# A Nanobody Against the Gamma Subunit of Sarcosine Oxidase

The target is sarcosine oxidase subunit gamma from Actinomycetes, possibly a single domain of it. The binder is a nanobody, numbered sequentially along the chain. No laboratory affinity measurement supports what follows: structures and binding outcomes alike were computed.

Target sequence: MTVSALVRHSPLEDWAPRFAALAPAVSLAERPFLTQLTLRVATGQRAAVSAALSCPLPERPCTATGGEGVEVLWLGPDEYLVLAPPGSEAALLSRVDGLCLSAVDTSAQRTALDLSGPHARDVLAHGCAIDLHPLGSPPGTCVQTLLARAGVVLVARGGDAFTVLVRSSFAGYLAAWLVDAATEYVGES

Starting nanobody: QVQLQESGGGLVQAGGSLRLSCTYSGQTGSIYAIGWFRQAPGKERETVATISLYPGTTQYADAVKGRFTISRDNAKDTVYLEMNSLKPEDTAVYYCASNPNIYDPDAWKNWGQGTQVTVSS

Folding the sequences together gives this model.
């Protein structure tokens, strides 16, 4: 029995008012329920997996690629994270069936925070050692790093926009930290 | 497959206003951005305004900045282009398109059939 009518709860579902208070200095919002697949792919199967996803796999460390409604992040030499619209899990797993060393629905492991605005880099710089200068972090740069004390996947979106993927168990901690770090910029824009 | 339909065009006097609508349907979960474009007779199609569907980042061509506003109504699967202070040079067929590729800002697809905007002096 599938109970598709149940109300899903995201790690940060109650945070929208606190995030809204940061505008326009920082725009912060949860993107809950993204389809997330963790793939391990042998070198000889990369082309087949790319075709199956209709999205090329990243060929260089710390990069991301995009395709038809799909994004793929490089997480390691044979490891990739596929991001897709909510509800895409079964279709994407079927497309890559038999092609990967492993393909696992990890949608519940992390939630996504979209962070943007004129002070977004300032906020990230309080807790992240990664060079966030546009020339050092072009669009599609993705890195596993620490933000404050939370392990995250940080994705540069271009301009002042970033996506932060954080494990669900650390989401509340990181949300509180981001709000606090952004508070000094509220009212300056 | 994604389908887009424009509406709201018409004839208006210079200084007037119009609101265009772009309604999208089909596999809409795969859309990363919606854009408005225009093409005057004898000219190439040009970008007017774009909106990413999450987090809602907007961009505008210099010629329309401050006069046009792009916005989205998620409940109606519709993107609007609010056009104020219209000038004769805004006369064109206006098209909307979707972009399914987050890292290719030029991957515009699923073009609508267009709606005519005519601004008389």
């Amino acid at each position: 029995m599938t109970v598709s009518a149940l109300v899903r709860h995201s790690p940060l579902e109650d945070w929208a008012p606190r995030f809204a208070a940061l505008a326009p200095a920082v725009s912060l919002a949860e993107r809950p329920f993204l389809t997330q697949l963790t793939l391990r792919v042998a070198t000889g199967q990369r082309a087949a997996v790319s075709a199956a996803l209709s999205c090329p796999l990243p060929e260089r460390p710390c990069t991301a690629t995009g395709g038809e409604g799909v994004e793929v992040l490089w997480l390691g030499p044979d490891e990739y994270l596929v991001l897709a619209p909510p509800g895409s899990e079964a279709a994407l797993l079927s497309r890559v069936d038999g092609l990967c060393l492993s393909a696992v629905d990890t949608s519940a492991q992390r939630t996504a925070l979209d962070l943007s605005g004129p002070h977004a880099r300032d906020v990230l710089a309080h807790g992240c050692a990664i060079d966030l200068h546009p020339l050092g972090s072009p669009p599609g740069t993705c890195v596993q790093t620490l933000l404050a004390r939370a392990g995250v996947v940080l994705v540069a979106r271009g301009g002042d926009a970033f996506t932060v993927l954080v494990r669900s168990s650390f989401a509340g901690y990181l949300a509180a930290w981001l709000v606090d770090a952004a508070t000094e910029y509220v009212g300056e824009s | 497959q994604v389908q887009l339909q424009e509406s709201g065009g018409g004839l208006v006097q210079a200084g007037g206003s119009l609101r265009l609508s772009c309604t999208y349907s089909g596999q809409t979960g795969s859309i990363y951005a919606i854009g408005w474009f225009r093409q005057a007779p004898g000219k190439e199609r040009e970008t007017v305004a774009t909106i990413s569907l999450y987090p809602g980042t907007t961009q505008y061509a210099d010629a329309v900045k401050g006069r046009f506003t792009i916005s989205r109504d998620n409940a109606k699967d519709t993107v609007y282009l609010e056009m104020n202070s219209l000038k004769p040079e805004d006369t064109a067929v206006y098209y909307c398109a979707s972009n399914p590729n987050i890292y290719d800002p030029d991957a515009w697809k699923n073009w609508g059939q267009g709606t005519q905007v005519t601004v008389s002096s």

## The starting design

In the modelled complex, the third binding loop (CDR3) did most of the work. The binder's Tyr103 lay against the target's Ala64, Thr65, Glu71, Pro139 and Gly140 and hydrogen-bonded to Glu71 and Arg157. Beside it, Ile102 covered Glu71 and Arg157. The Asn101 side chain hydrogen-bonded to the backbone of Gly66, Pro100 rested on Glu68 and shared a backbone-to-backbone hydrogen bond with Gly69, and Lys109 formed a salt bridge with Glu68. From CDR1, the Tyr32 side chain hydrogen-bonded to the backbone of Gly69; from CDR2, Tyr54 leaned on the target's Arg31. This design was the first incumbent.

## Tyr54Asp/Ile102Trp

The first mutant replaced Tyr54, which lay on Arg31, and Ile102, which covered Glu71 and Arg157. Predicted affinity was much lower, and the incumbent stayed. The modelling could not place either new side chain reliably. Tryptophan is far bulkier than isoleucine and may not have fitted, though the pairing leaves the cause open.

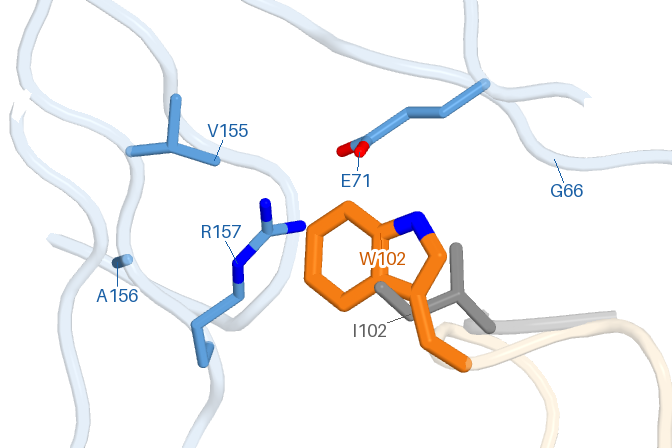
Ile102Trp laid onto the incumbent's pose, with the old side chain in gray, the new one in orange, and the target's Glu71, Arg157 and neighbors in blue. Each close-up shows one of several predicted models, with close polar atoms joined by dashes; the text follows the consensus of the predictions, so the two can differ.

## Gly29Phe/Pro55Gln

Here the changes fell on Gly29 in CDR1, which only grazed Pro85, and Pro55 in CDR2, which just reached Ser116. This mutant was expected to hurt binding badly, so neither change was kept. No trustworthy placement emerged for Phe29 or Gln55. One possibility is that a large ring was too much where glycine had no side chain at all.

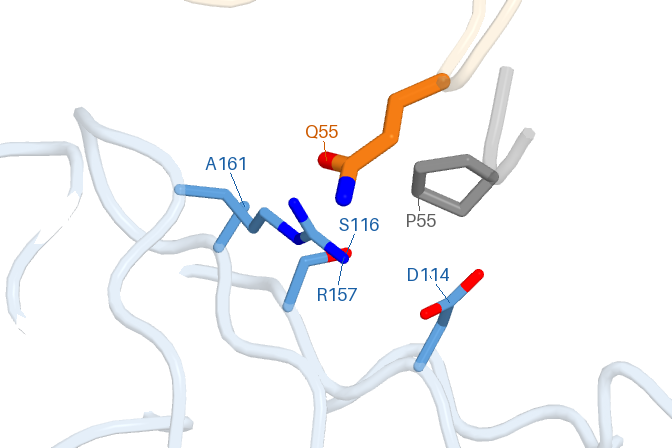
Pro55Gln near the target's Asp114, Ser116, Arg157 and Ala161.

## Ile102Leu/Lys109Tyr

Ile102 again gave up its place over Glu71 and Arg157, this time to leucine, while Lys109 lost its salt bridge with Glu68 to a tyrosine. A large predicted loss followed, and the incumbent held. The new contacts could not be resolved. Tyrosine carries no positive charge to pair with Glu68, which may have contributed.

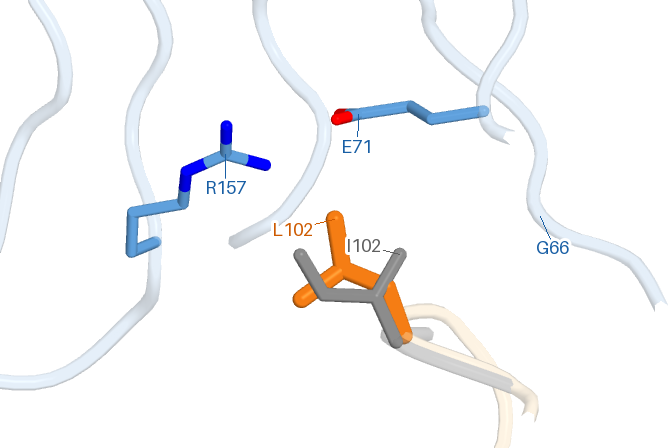
Ile102Leu laid onto the incumbent's pose, near the target's Gly66, Glu71 and Arg157.

## Gly29Tyr/Tyr103Phe

Gly29 had slight contact with Pro85; Tyr103 had its broad packing and its hydrogen bonds to Glu71 and Arg157. The change at 103 removed only a hydroxyl. The pair was predicted to diminish binding severely, and the incumbent was unchanged. Neither residue could be positioned with any certainty. Phenylalanine keeps the ring but cannot make the side-chain hydrogen bonds, a likely part of the cost.

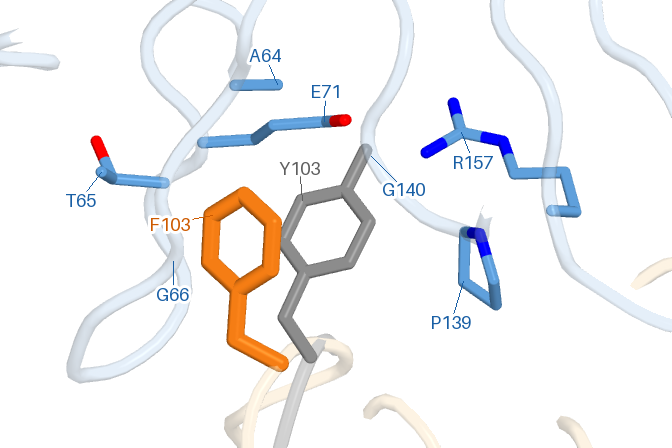
Tyr103Phe laid onto the incumbent's pose, among the target's Ala64, Glu71, Pro139, Arg157 and neighbors.

## Pro100Leu/Asn101Gly

These neighboring changes affected Pro100, with its packing on Glu68 and backbone bond to Gly69, and Asn101, with its side-chain bond to the backbone of Gly66. Predicted binding was reduced, plainly though less drastically than in the earlier mutants, and the incumbent remained. The nanobody adopted a different pose in which neither residue held the target steadily. Glycine has no side chain to replace asparagine's hydrogen bond, which may have helped loosen the loop.

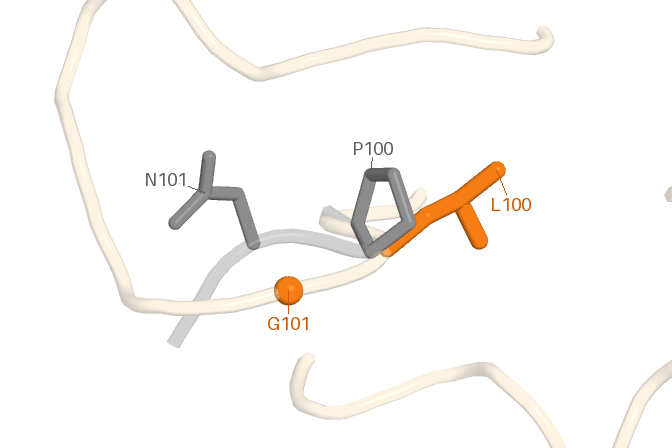
Pro100Leu and Asn101Gly, with the old binder laid onto the new pose and no target residue close enough to be drawn.

## Tyr32Met/Ile102Trp

Tyr32, bonded to and packed on Gly69, became methionine, and Ile102 became tryptophan once more. The mutant was expected to hurt binding strongly; nothing was carried forward. Again the model gave no dependable arrangement. Methionine lacks both the ring and the hydroxyl of tyrosine, while Trp102 brought back the same bulk, so the blame cannot be divided.

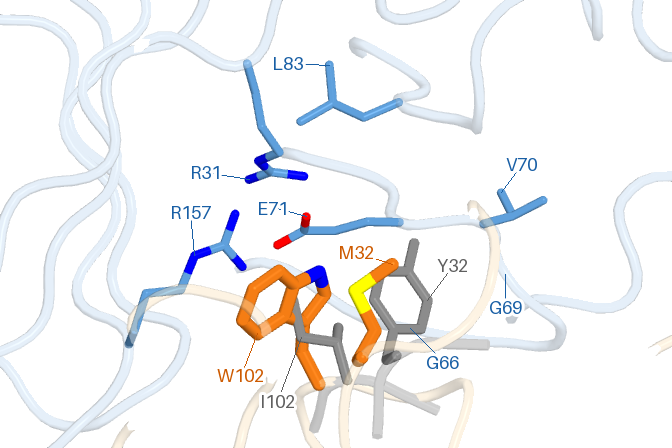
Tyr32Met and Ile102Trp near the target's Arg31, Gly69, Glu71, Arg157 and neighbors.

## Tyr32Trp/Tyr54Phe

Two tyrosines changed: Tyr32, with its contacts to Gly69, and Tyr54, which rested on Arg31. This mutant was predicted to boost binding, a plain gain, and became the incumbent with both changes. Phe54 now packed on Asp114, Leu115, Ser116, Arg157, Ala161 and Phe162, while Trp32 made only light contact with Arg31, Glu71 and Arg157. Tyr103 also gained packing on Gly66. A greasy ring probably suits the nonpolar part of that CDR2 surface, though the two changes were not separated.

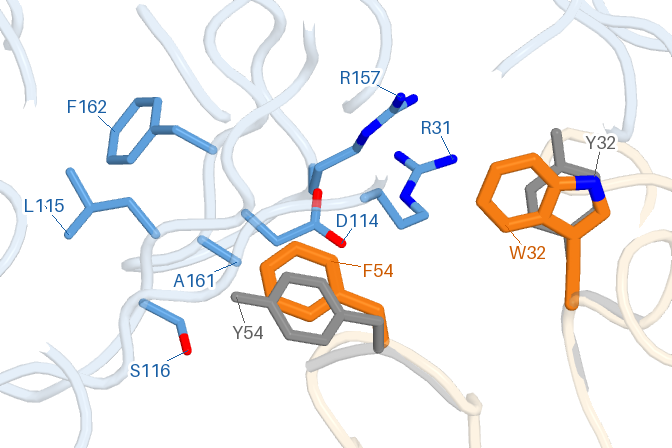
Tyr32Trp and Tyr54Phe, with the old binder laid onto the new pose, near the target's Arg31, Leu115, Ala161, Phe162 and neighbors.

## Trp32Tyr/Phe54Thr

Position 32 returned to its starting tyrosine, giving up tryptophan's light contacts, and Phe54, with its wide packing from Asp114 to Phe162, became threonine. Predicted affinity was far lower than the incumbent's, so Trp32 and Phe54 stayed. The model offered no reliable picture of the new contacts. Threonine is small and has no ring, and could hardly cover the same surface.

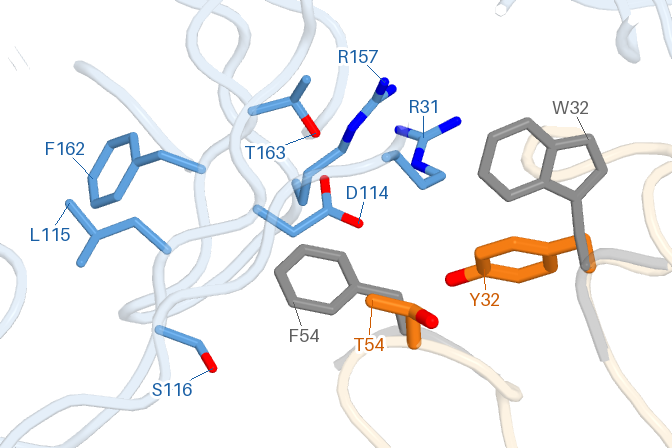
Trp32Tyr and Phe54Thr laid onto the incumbent's pose, near the target's Arg31, Leu115, Arg157, Phe162 and neighbors.

## Gly29Ser/Ser30Pro

Both changes lay in CDR1, where Gly29 grazed Pro85 and Ser30 lightly met Gly69 and Pro85. The result was a large predicted loss, and the incumbent stood. This time the contacts could be read: Pro30 packed on Gly69 and Pro85, and Ser29 lightly touched Glu68, Gly69 and Pro85. Elsewhere, Pro100 lost its backbone hydrogen bond with Gly69 and Asn101 its packing on Gly67. Those losses may have outweighed the local gain.

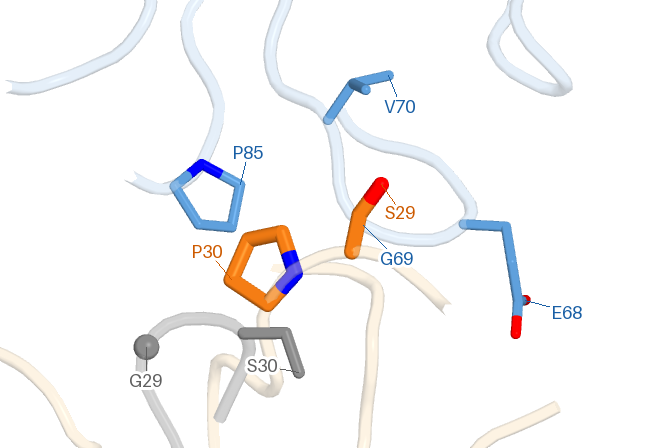
Gly29Ser and Ser30Pro near the target's Glu68, Gly69, Val70 and Pro85.

## Asn101Asp/Lys109Arg

Asn101 held the backbone of Gly66 and packed on Gly66 and Gly67; Lys109 was paired with Glu68. Predicted binding was sharply reduced, leaving the incumbent in place. Neither new side chain could be located reliably. Arginine preserves the positive charge, so losing charge at 109 cannot be the explanation; aspartate's negative charge, near Glu68 and Glu71, may have been unwelcome.

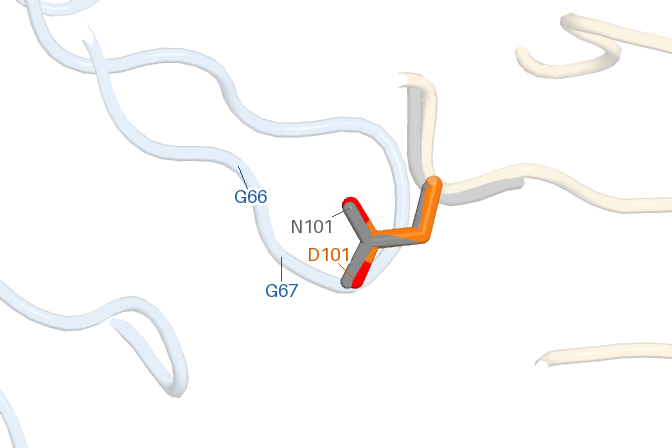
Asn101Asp laid onto the incumbent's pose, near the target's Gly66 and Gly67.

## Phe54Tyr/Pro100Ile

Phe54, spread over the surface from Asp114 to Phe162, regained the starting tyrosine, and Pro100, on Glu68 and bonded to Gly69, became isoleucine. The mutant was predicted to diminish binding greatly, and the incumbent survived. Its contacts remained unresolved. Tyrosine's added hydroxyl makes position 54 more polar, one possible cost alongside the loss of proline.

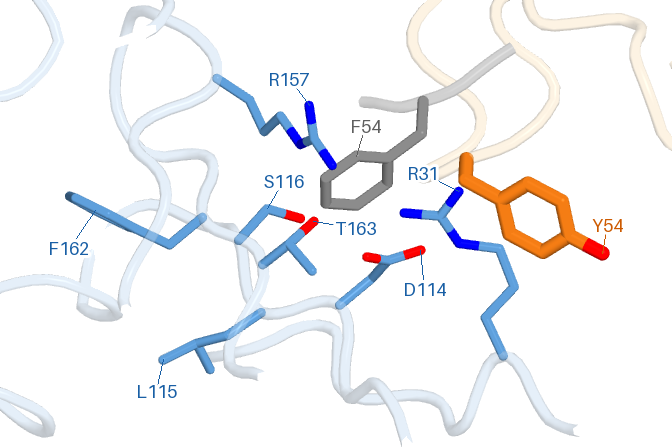
Phe54Tyr near the target's Arg31, Leu115, Arg157, Phe162 and neighbors.

## Pro100Leu/Tyr103Ile

This mutant altered Pro100, with its Glu68 and Gly69 contacts, and Tyr103, with its packing and its bonds to Glu71 and Arg157. It was expected to hurt binding heavily, and neither change was retained. No secure contacts could be assigned. Isoleucine offers neither an aromatic ring nor a hydrogen-bonding side chain, a probable handicap at 103.

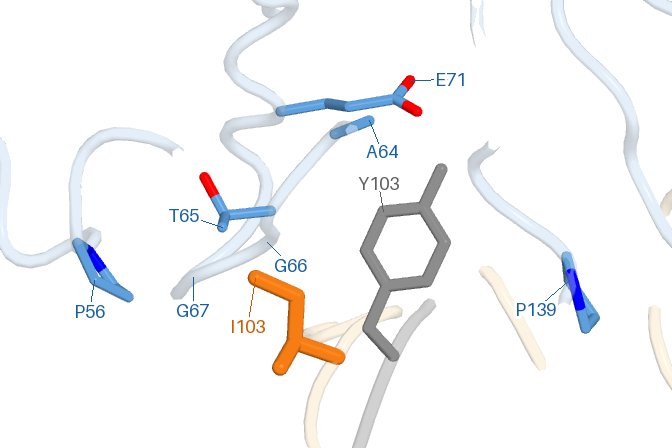
Tyr103Ile laid onto the incumbent's pose, near the target's Ala64, Thr65, Glu71, Pro139 and neighbors.

## Ala33Gln/Phe54Tyr

Ala33 had no steady target contact; Phe54 had its broad CDR2 patch. Against the incumbent, which was kept, predicted affinity was much lower. The pose shifted: Tyr54 only skimmed Arg31, Pro55 lost its packing on Ala161, and Gln33 still found no steady partner. The lost CDR2 packing fits the result, although either change could have caused the shift.

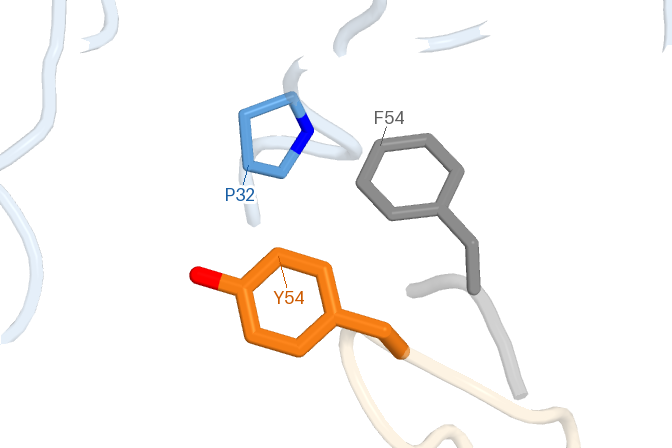
Phe54Tyr, with the old binder laid onto the new pose, near the target's Pro32.

## Phe54Arg/Tyr103Ser

Two heavily used aromatic residues changed together: Phe54, on its patch from Asp114 to Phe162, and Tyr103, between Ala64 and Gly140 with its bonds to Glu71 and Arg157. Binding was predicted to fall steeply, and the incumbent was retained. The model could not anchor either replacement. Both rings were gone, and Arg54 put a positive charge near the target's Arg157, a likely source of repulsion.

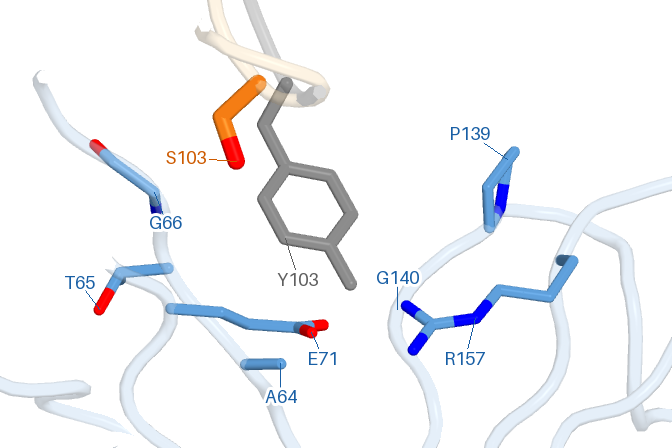
Tyr103Ser laid onto the incumbent's pose, near the target's Ala64, Glu71, Pro139, Arg157 and neighbors.

## Gly29Ala/Tyr103Arg

Gly29, barely in reach of Pro85, gained a single methyl group, and Tyr103 exchanged its ring and hydroxyl for a long, charged chain. The predicted loss was large; the incumbent did not change. Neither residue settled into a credible position. Arginine can form hydrogen bonds, but its positive charge would sit poorly beside Arg157.

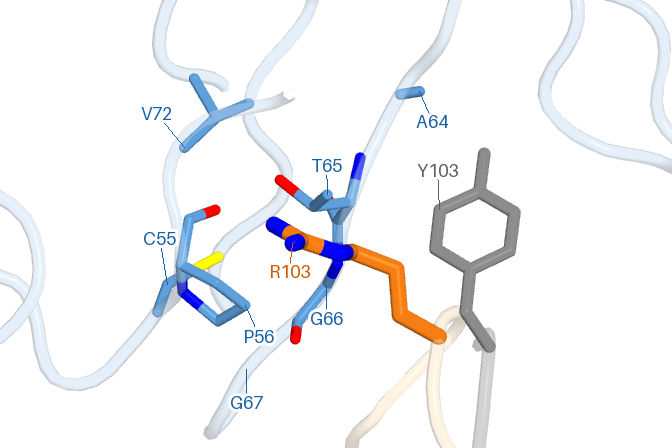
Tyr103Arg laid onto the incumbent's pose, near the target's Pro56, Ala64, Thr65, Gly66 and neighbors.

## Ser30Gly/Tyr103Phe

Ser30 made light contact with Gly69 and Pro85, and Tyr103 again lost only its hydroxyl. Compared with the incumbent, which stayed, predicted binding was markedly reduced. The contacts could not be determined. As with the earlier phenylalanine at 103, lost hydrogen bonds to Glu71 and Arg157 are a reasonable suspect.

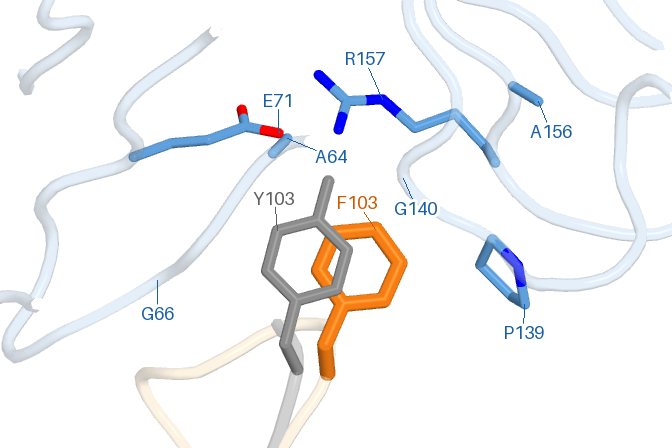
Tyr103Phe laid onto the incumbent's pose, near the target's Ala64, Glu71, Pro139, Arg157 and neighbors.

## Trp32Tyr/Trp108Tyr

Trp32, lightly touching Arg31, Glu71 and Arg157, returned to tyrosine, and Trp108, without steady target contact, also became tyrosine. This mutant was expected to help binding, a plain gain, and both changes entered the incumbent. Tyr32 now packed on Gly69, while Tyr108 still made no steady contact. Ile102 gained packing on Glu71 but lost it on Arg157, and Asn101 no longer packed on Gly66. These mixed shifts do not clearly explain the improvement.

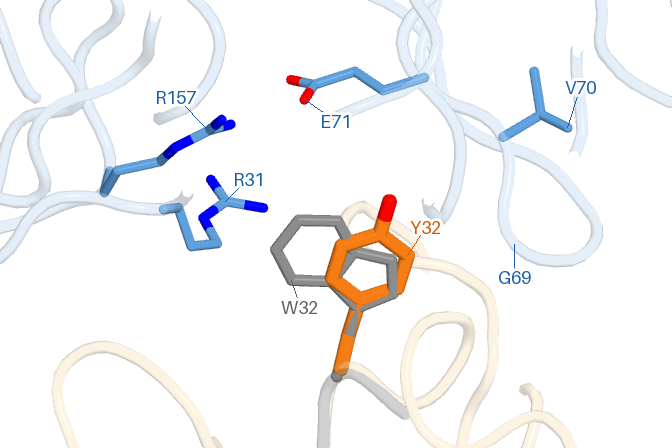
Trp32Tyr near the target's Arg31, Gly69, Glu71, Arg157 and neighbors.

## The best design

The last incumbent was the best overall, with a large predicted gain over the start. It differed from the starting nanobody only by Tyr54Phe/Trp108Tyr, since position 32 had returned to tyrosine. Confidence in its modelled interface was moderate.

Best nanobody: QVQLQESGGGLVQAGGSLRLSCTYSGQTGSIYAIGWFRQAPGKERETVATISLFPGTTQYADAVKGRFTISRDNAKDTVYLEMNSLKPEDTAVYYCASNPNIYDPDAYKNWGQGTQVTVSS

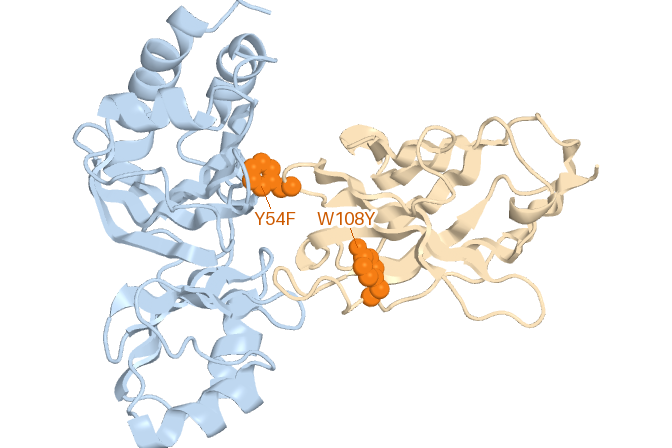
The whole complex, with the target in pale blue, the binder in pale orange, and the changed side chains, Phe54 and Tyr108, as orange spheres.

## What this target wants from a binder

The predictions favor a CDR3 anchor around the target's Gly66 to Glu71 and Arg157. Tyrosine at 103 supplies both a ring and hydrogen bonds; phenylalanine, isoleucine, serine and arginine all accompanied large predicted losses. Around it, the predictions favor keeping Pro100, Asn101, Ile102 and Lys109. Even close relatives, such as leucine at 102 or arginine at 109, appeared only in losing pairs, so their individual costs remain unknown.

At 54, the predictions favor phenylalanine, whose nonpolar ring covers the surface from Asp114 to Ala161. Tyrosine, threonine and arginine there all came with large predicted losses against Phe54 designs, again always with a partner. At 32, an aromatic residue is favored: both tyrosine and tryptophan occurred in improved designs, and tyrosine is in the best.

The predictions advise against enlarging Gly29 or altering Ser30, although no such change was tested alone. Tyr108 belongs to the best design but touches nothing steadily, so its value is unproven. The general pattern is to keep the polar and charged CDR3 contacts, put a greasy ring on the CDR2 patch, and avoid unmatched charge or added bulk.